Biochemist: The target is a helix-turn-helix protein from Cyanobacteriota.

Target sequence: MSRKDRRQEGDSPLEDLRLARTELTQDEFCVMIGIPRATYQRWIKGQTDAKPTIKQLKALARLLKIERIDDLPDDFGPRDRSHSQEEVE

Starting nanobody, numbered sequentially: QVQLQESGGGLVQPGGSLRLSCAASGFTISDNSVGWFRQAPGKEREFVAASIRFVGMTNYADSVKGRFTISTDNAKNTVYLQMNSLNSGDTAVYYCAALPPSDSSSILGPPKFYWGQGTQVTVSS

Every structure and every statement about binding here comes from computation, not experiment.

What does P110D+F113K in the nanobody's CDR3 do?

Structural biologist: The mutant is predicted to bind far worse, with no reliable pose. In the parent, Pro110 rests on the target's Thr22 and Glu23, and Phe113 on its Leu24, Glu28 and Met32. Charges probably suit these nonpolar contacts poorly, though either mutation could be responsible.

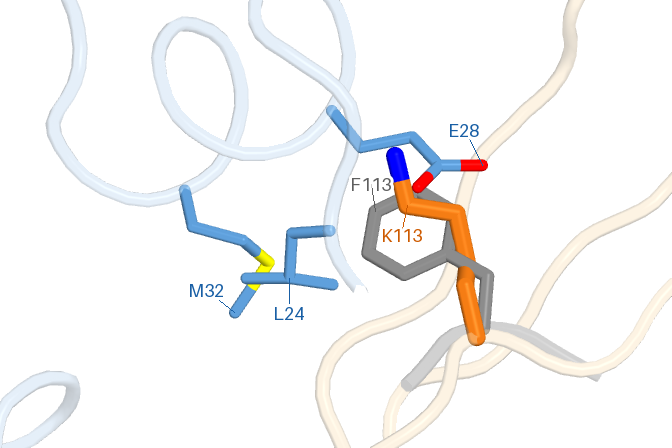
F113K laid onto the parent's pose by the target's Leu24, Glu28 and Met32, with the old side chain gray, the new one orange and target residues blue. Each close-up shows one of several predicted models, with close polar atoms joined by dashes; the text follows the consensus of the predictions, so the two can differ.

Biochemist: And V55Y+L99D, in CDR2 and CDR3?

Structural biologist: It ranks far worse, again without a trustworthy pose. The parent's Val55 lies against the target's Lys55 and Ala59, and Leu99 against its Met32. Burying aspartate beside methionine would be costly, but the bulkier tyrosine may contribute too.

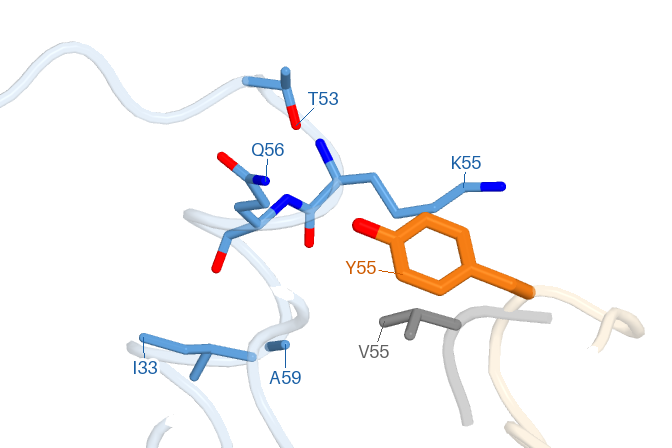
V55Y laid onto the parent's pose near the target's Lys55, Gln56 and Ala59.

Biochemist: How about N59A+S102D+K112R?

Structural biologist: The ranking is essentially unchanged. Arg112 in CDR3 keeps lysine's contact with the target's Glu23 and adds a salt bridge. The binder's Asn59 and Ser102 only graze the target, and their replacements do no more. We keep the starting design.

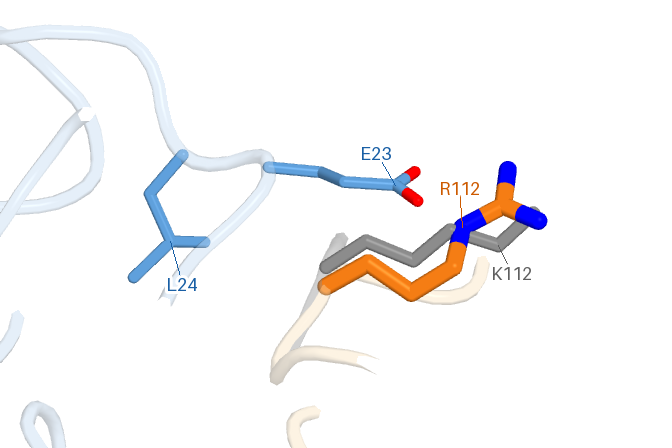
K112R beside the target's Glu23 and Leu24.

Biochemist: What happens with R53G+G56D in CDR2, together with P101D in CDR3?

Structural biologist: The modelled interface improves, making this the parent. Pro101 had no lasting contact, whereas Asp101 forms salt bridges with the target's Arg62 and Lys65. Asp56 gains a backbone hydrogen bond to the target's Lys55, and Asn59 now bonds to the backbone of its Val31. Position 53 makes no stable contact either way. Adding acids and removing an arginine plausibly suits this basic surface, but no mutation can be credited alone.

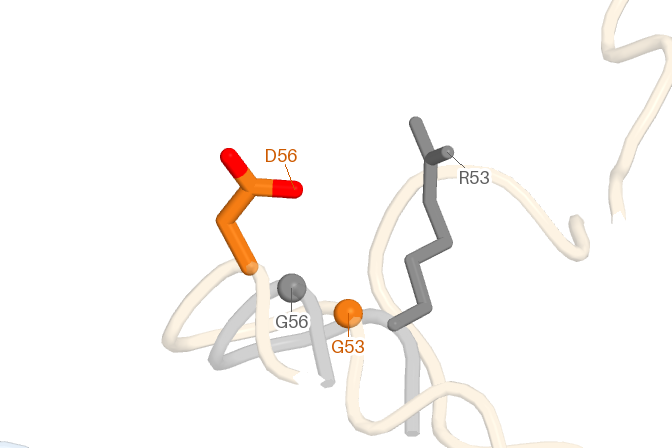
G56D and R53G, with no target residue close enough to be drawn.

Biochemist: Then D101E+K112R?

Structural biologist: It ranks level with the parent, which stays. Glu101 keeps the salt bridge to the target's Arg62 but loses the one to Lys65, while Arg112 meets Glu23 much as lysine did. Either acid seems acceptable at 101.

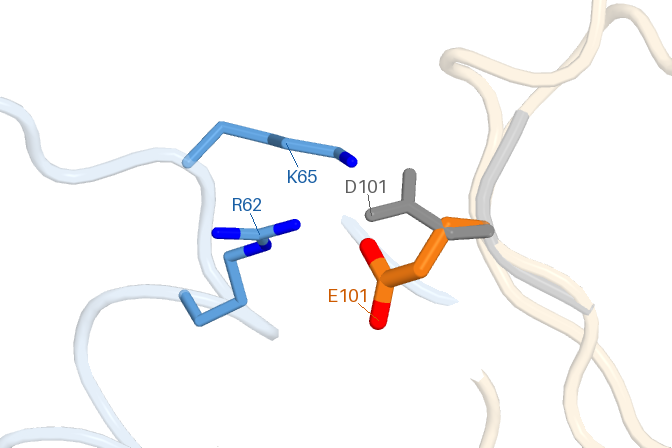
D101E near the target's Arg62 and Lys65.

Biochemist: What about V55W alone?

Structural biologist: The prediction hardly moves, so valine stays. Both side chains lean on the target's Lys58. Elsewhere the binder's Ser102 gains a hydrogen bond and Asp56 loses one. Position 55 apparently has room for a large ring but gains nothing from it.

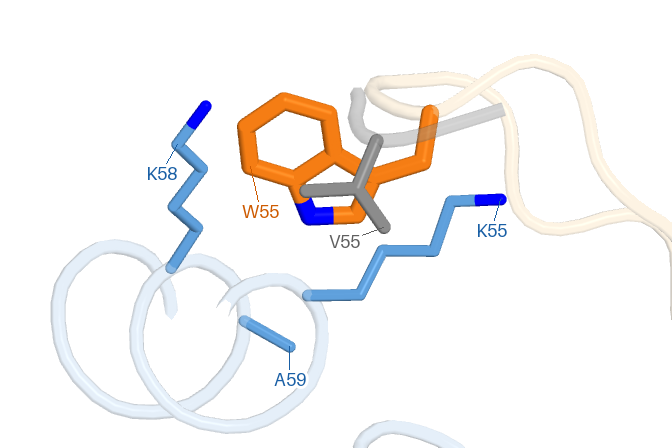
V55W beside the target's Lys55, Lys58 and Ala59.

Biochemist: And M57S+K112R?

Structural biologist: This mutant comes out ahead in the prediction and becomes the parent. The mutated sites don't explain why: Ser57 only brushes the target's Lys55, where methionine sat firmly, and Arg112 loosens its contact with Glu23. The gain may lie elsewhere, as the binder's Phe54 picks up the target's Met32 and Leu63 and Ser102 bonds to Lys65, although Asp56 loses its backbone bond.

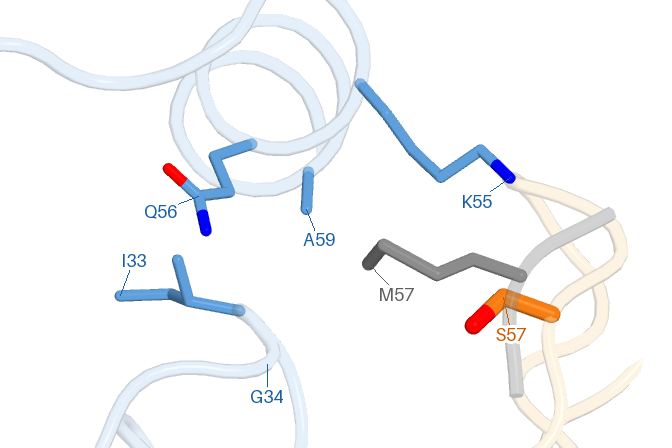
M57S near the target's Ile33, Lys55 and Gln56.

Biochemist: What if methionine returns, in S57M+P111L?

Structural biologist: It is predicted to bind better, and both mutations carry forward. Met57 nestles against the target's Ile33, Lys55 and Gln56. Leu111 keeps proline's contacts with the target's Thr22 and Glu23, reaches Leu63, and adds a backbone hydrogen bond with Arg21. Unlike proline, leucine has a backbone NH to donate, which may help. The binder's Asp31 and Asp56 gain backbone bonds too, and Ala50 meets the target's Met32 as Phe54 leaves it.

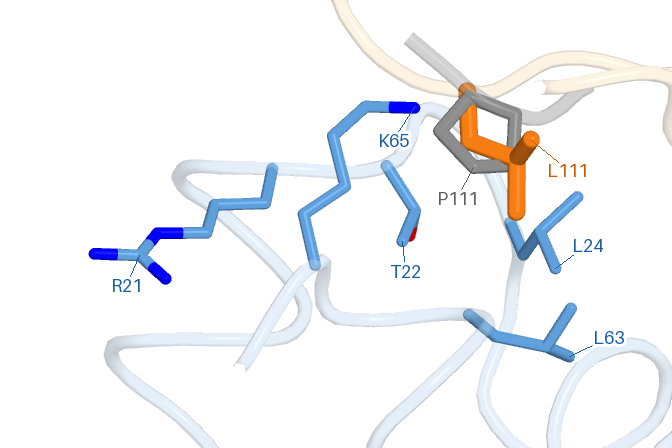
P111L among the target's Arg21, Thr22, Leu24 and Leu63.

Biochemist: How does D56L+L111G fare?

Structural biologist: The modelled interface deteriorates sharply. Gly111 keeps the backbone bond with the target's Glu23 but loses Arg21, Thr22 and Leu63. Leu56 retains the backbone bond to the target's Lys55, without aspartate's complementary charge. Lost packing, a floppier loop and lost charge could all contribute.

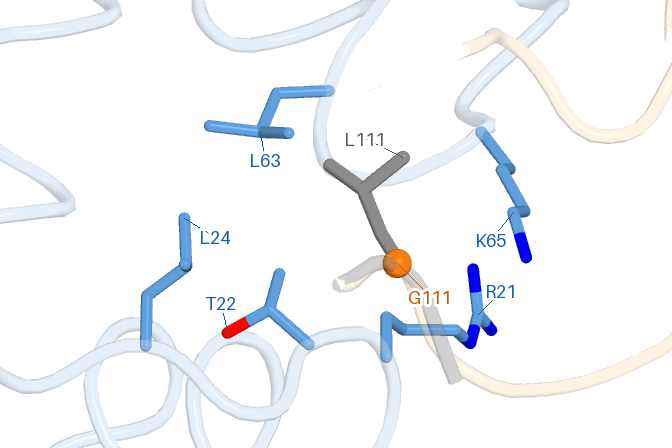
L111G near the target's Arg21, Thr22 and Leu63.

Biochemist: And P110I+L111I?

Structural biologist: It ties with the parent, which we keep. Ile111 preserves leucine's backbone bonds and packing and also touches the target's Lys65. Ile110 lies against the target's Arg21 and Thr22, where proline met Thr22 and Glu23. This stretch seems to tolerate similar aliphatic side chains.

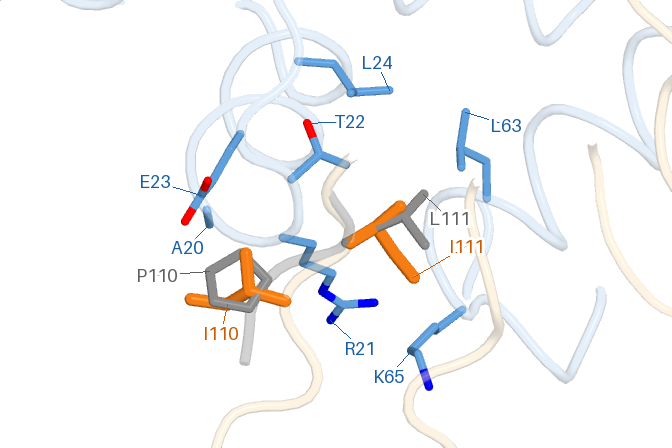
L111I and P110I along the target's Ala20 to Leu24, with Leu63 and Lys65.

Biochemist: What about D56Y+N59S in CDR2?

Structural biologist: That falls far behind in the prediction. The backbone bond from 56 to the target's Lys55 survives, as does the bond from 59 to its Val31. Ser59 loses asparagine's contact with the target's Gly34, and Leu99 parts from Leu63. These changes seem small for such a drop; losing the charge at 56 may matter, but that isn't isolated.

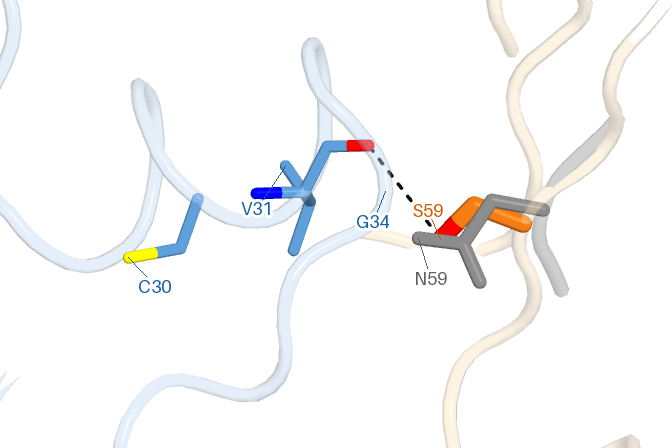
N59S beside the target's Cys30, Val31 and Gly34.

Biochemist: And two threonines, N59T+F113T?

Structural biologist: Predicted binding is much worse. Thr113 merely skims the target's Glu28, giving up phenylalanine's hold on Leu24 and Met32. Thr59 still touches the target's Gly34 but loses the hydrogen bond to Val31. Both side chains are probably too small or ill-shaped for these roles.

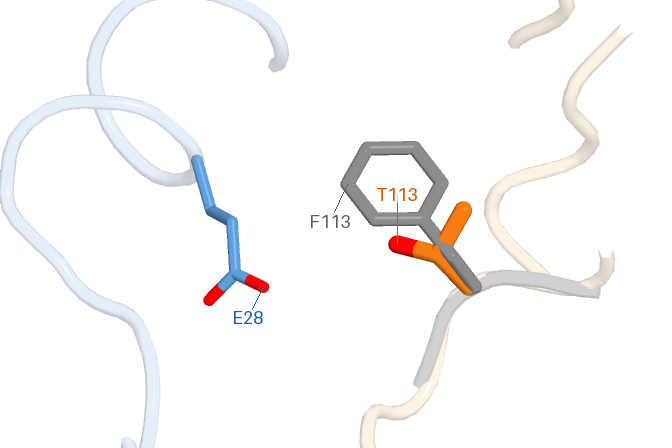
F113T near the target's Glu28, with the old binder laid onto the new pose.

Biochemist: How does V55L+F113M compare?

Structural biologist: It ranks worse. Met113 retains the target's Glu28 and Met32 but misses Leu24. Leu55 keeps valine's contacts and adds the target's Ala59, while neighbouring Asp56 loses its backbone bond. Since 55 tolerated even tryptophan, I suspect the missing ring at 113, though both changed together.

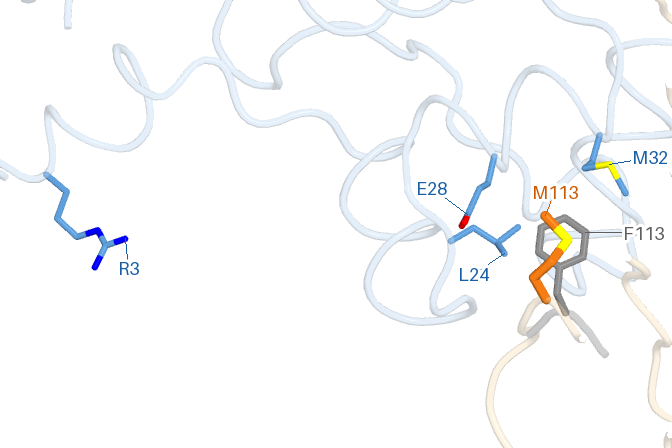
F113M by the target's Leu24, Glu28 and Met32.

Biochemist: What does S33A in CDR1 do?

Structural biologist: The mutant ranks better and is the new parent. Serine and alanine both only lightly touch the target's Met32 and Leu63, and Met57 loses the target's Gln56, so contacts don't account for it. Removing a hydroxyl beside nonpolar residues may lower the cost of shedding water.

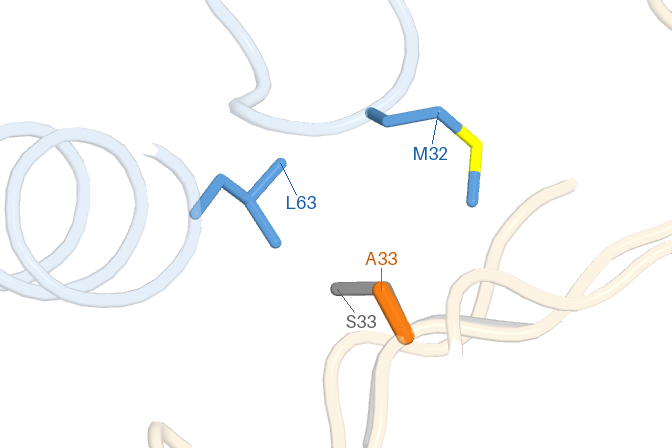
S33A near the target's Met32 and Leu63.

Biochemist: And M57F+L111M?

Structural biologist: The modelled interface deteriorates. Phe57 keeps the target's Ile33 but trades Lys55 for Gly34. Met111 retains leucine's contacts and adds the target's Lys65. Elsewhere, Asp101 loses its salt bridge to the target's Arg62, and Ile52 leaves Met32. Those indirect losses may explain the result.

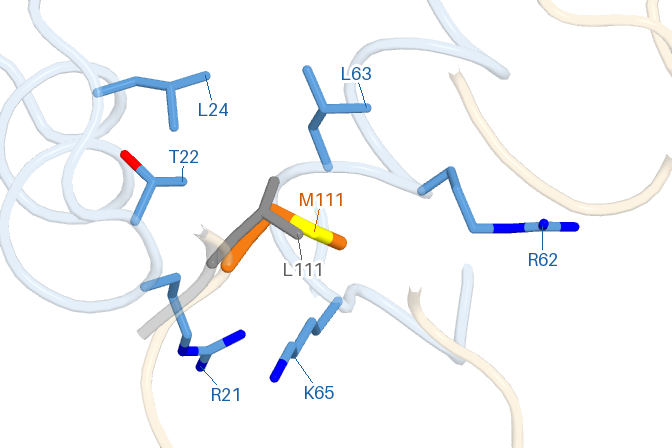
L111M among the target's Arg21, Thr22, Leu63 and Lys65.

Biochemist: What comes of A33F+L99Y?

Structural biologist: It is predicted to bind far worse. Phe33 now presses against the target's Val31 and Met32, and Tyr99 keeps leucine's partners, Leu24, Met32 and Leu63. However, the binder's Ala50, Met57 and Asn59 all lose contacts along the target's Val31 to Ile33. The added rings probably crowd that helix and displace CDR2.

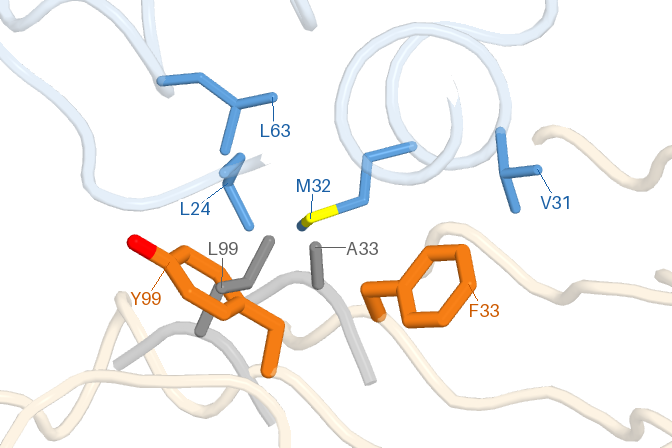
L99Y and A33F around the target's Leu24, Val31, Met32 and Leu63.

Biochemist: And D31T in CDR1 with L111F, so D31T+L111F?

Structural biologist: This comes out far behind in the prediction. Thr31 loses aspartate's backbone bond to the target's Arg62, along with its negative charge. Phe111 still reaches the target's Leu63 and touches Lys65, but loses Thr22 and the backbone bond with Arg21. The ring may fit poorly, though either mutation could do the damage.

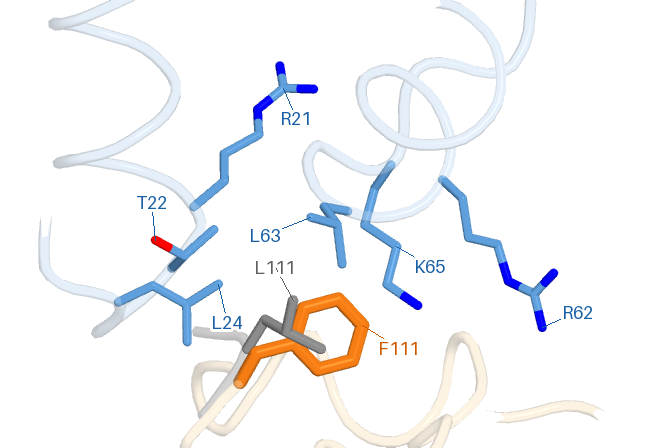
L111F near the target's Arg21, Thr22, Leu63 and Lys65.

Biochemist: What about D101Y by itself?

Structural biologist: It ranks worse. Tyr101 lies against the target's Arg62 and Lys65, but the salt bridge to Arg62 is gone. With glutamate tolerated earlier, this single mutation suggests that negative charge is worth more here than added surface.

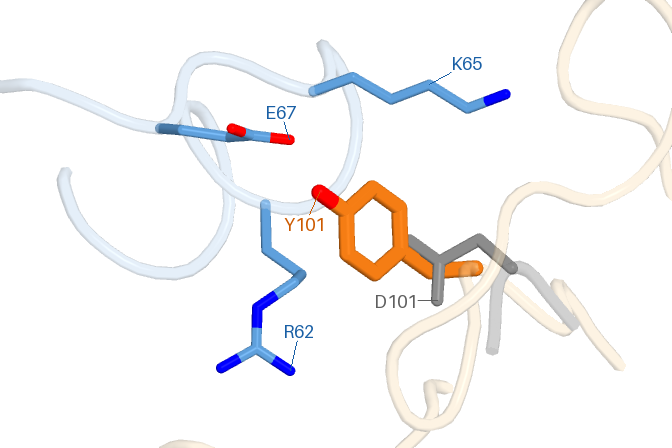
D101Y beside the target's Arg62, Lys65 and Glu67.

Biochemist: And F54R+I107R?

Structural biologist: The mutant ranks far worse and adopts a different pose. Phe54 in CDR2 lay against the target's Ala59 and Arg62; Arg54 instead bonds to its Glu23 backbone and pairs with Glu28. Arg107 in CDR3 grazes the target's Arg37, where isoleucine had no lasting contact. The original basic site probably repels the added positive charge.

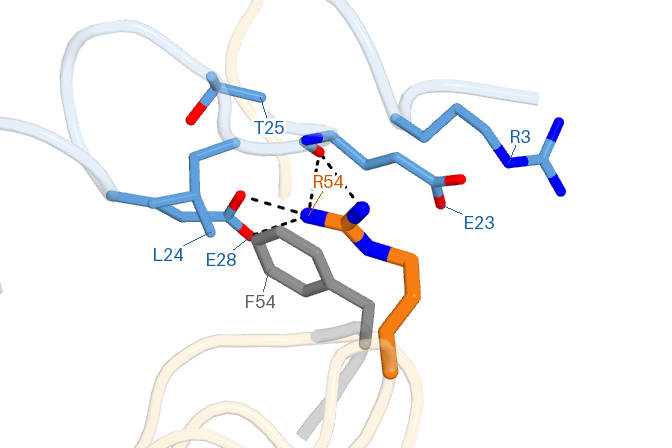
F54R near the target's Glu23 and Glu28, with the old binder laid onto the new pose.

Biochemist: Which design is best overall?

Structural biologist: The one carrying S33A+R53G+G56D+P101D+P111L+K112R. It ranks far better than the start, and its interface is predicted with confidence.

Final sequence: QVQLQESGGGLVQPGGSLRLSCAASGFTISDNAVGWFRQAPGKEREFVAASIGFVDMTNYADSVKGRFTISTDNAKNTVYLQMNSLNSGDTAVYYCAALPDSDSSSILGPLRFYWGQGTQVTVSS

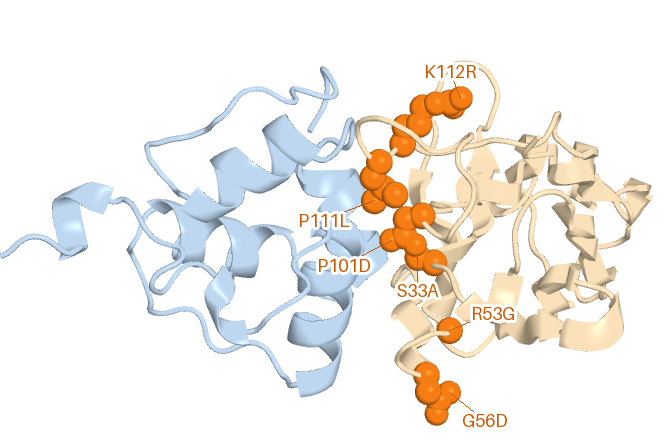
The final complex, with the target pale blue, the binder pale orange and side chains that differ from the start as orange spheres.

Biochemist: So what does this target want from a binder?

Structural biologist: The predictions favor nonpolar cover for the target's Leu24, Val31, Met32 and Leu63, supplied by the binder's Phe47, Ala50, Ile52, Leu99 and Phe113, with a small alanine at 33. They favor leucine or isoleucine at 111, its backbone bonded to the target's Arg21 and Glu23. In CDR2, Phe54, Val55 and Met57 line the target's helix from Lys55 to Arg62, and Asn59 bonds to its Val31. The target's basic residues appear to want acids nearby, most clearly at the binder's 101 and possibly at 31 and 56. Positions 55, 110 and 112 allow some variation.

The predictions disfavor charges at 54, 99 or 113, smaller residues at 113, glycine or phenylalanine at 111, added bulk at 33 and 99 together, and removal of those acids. Most of these warnings come from combined mutations, so the blame on any one position remains an inference.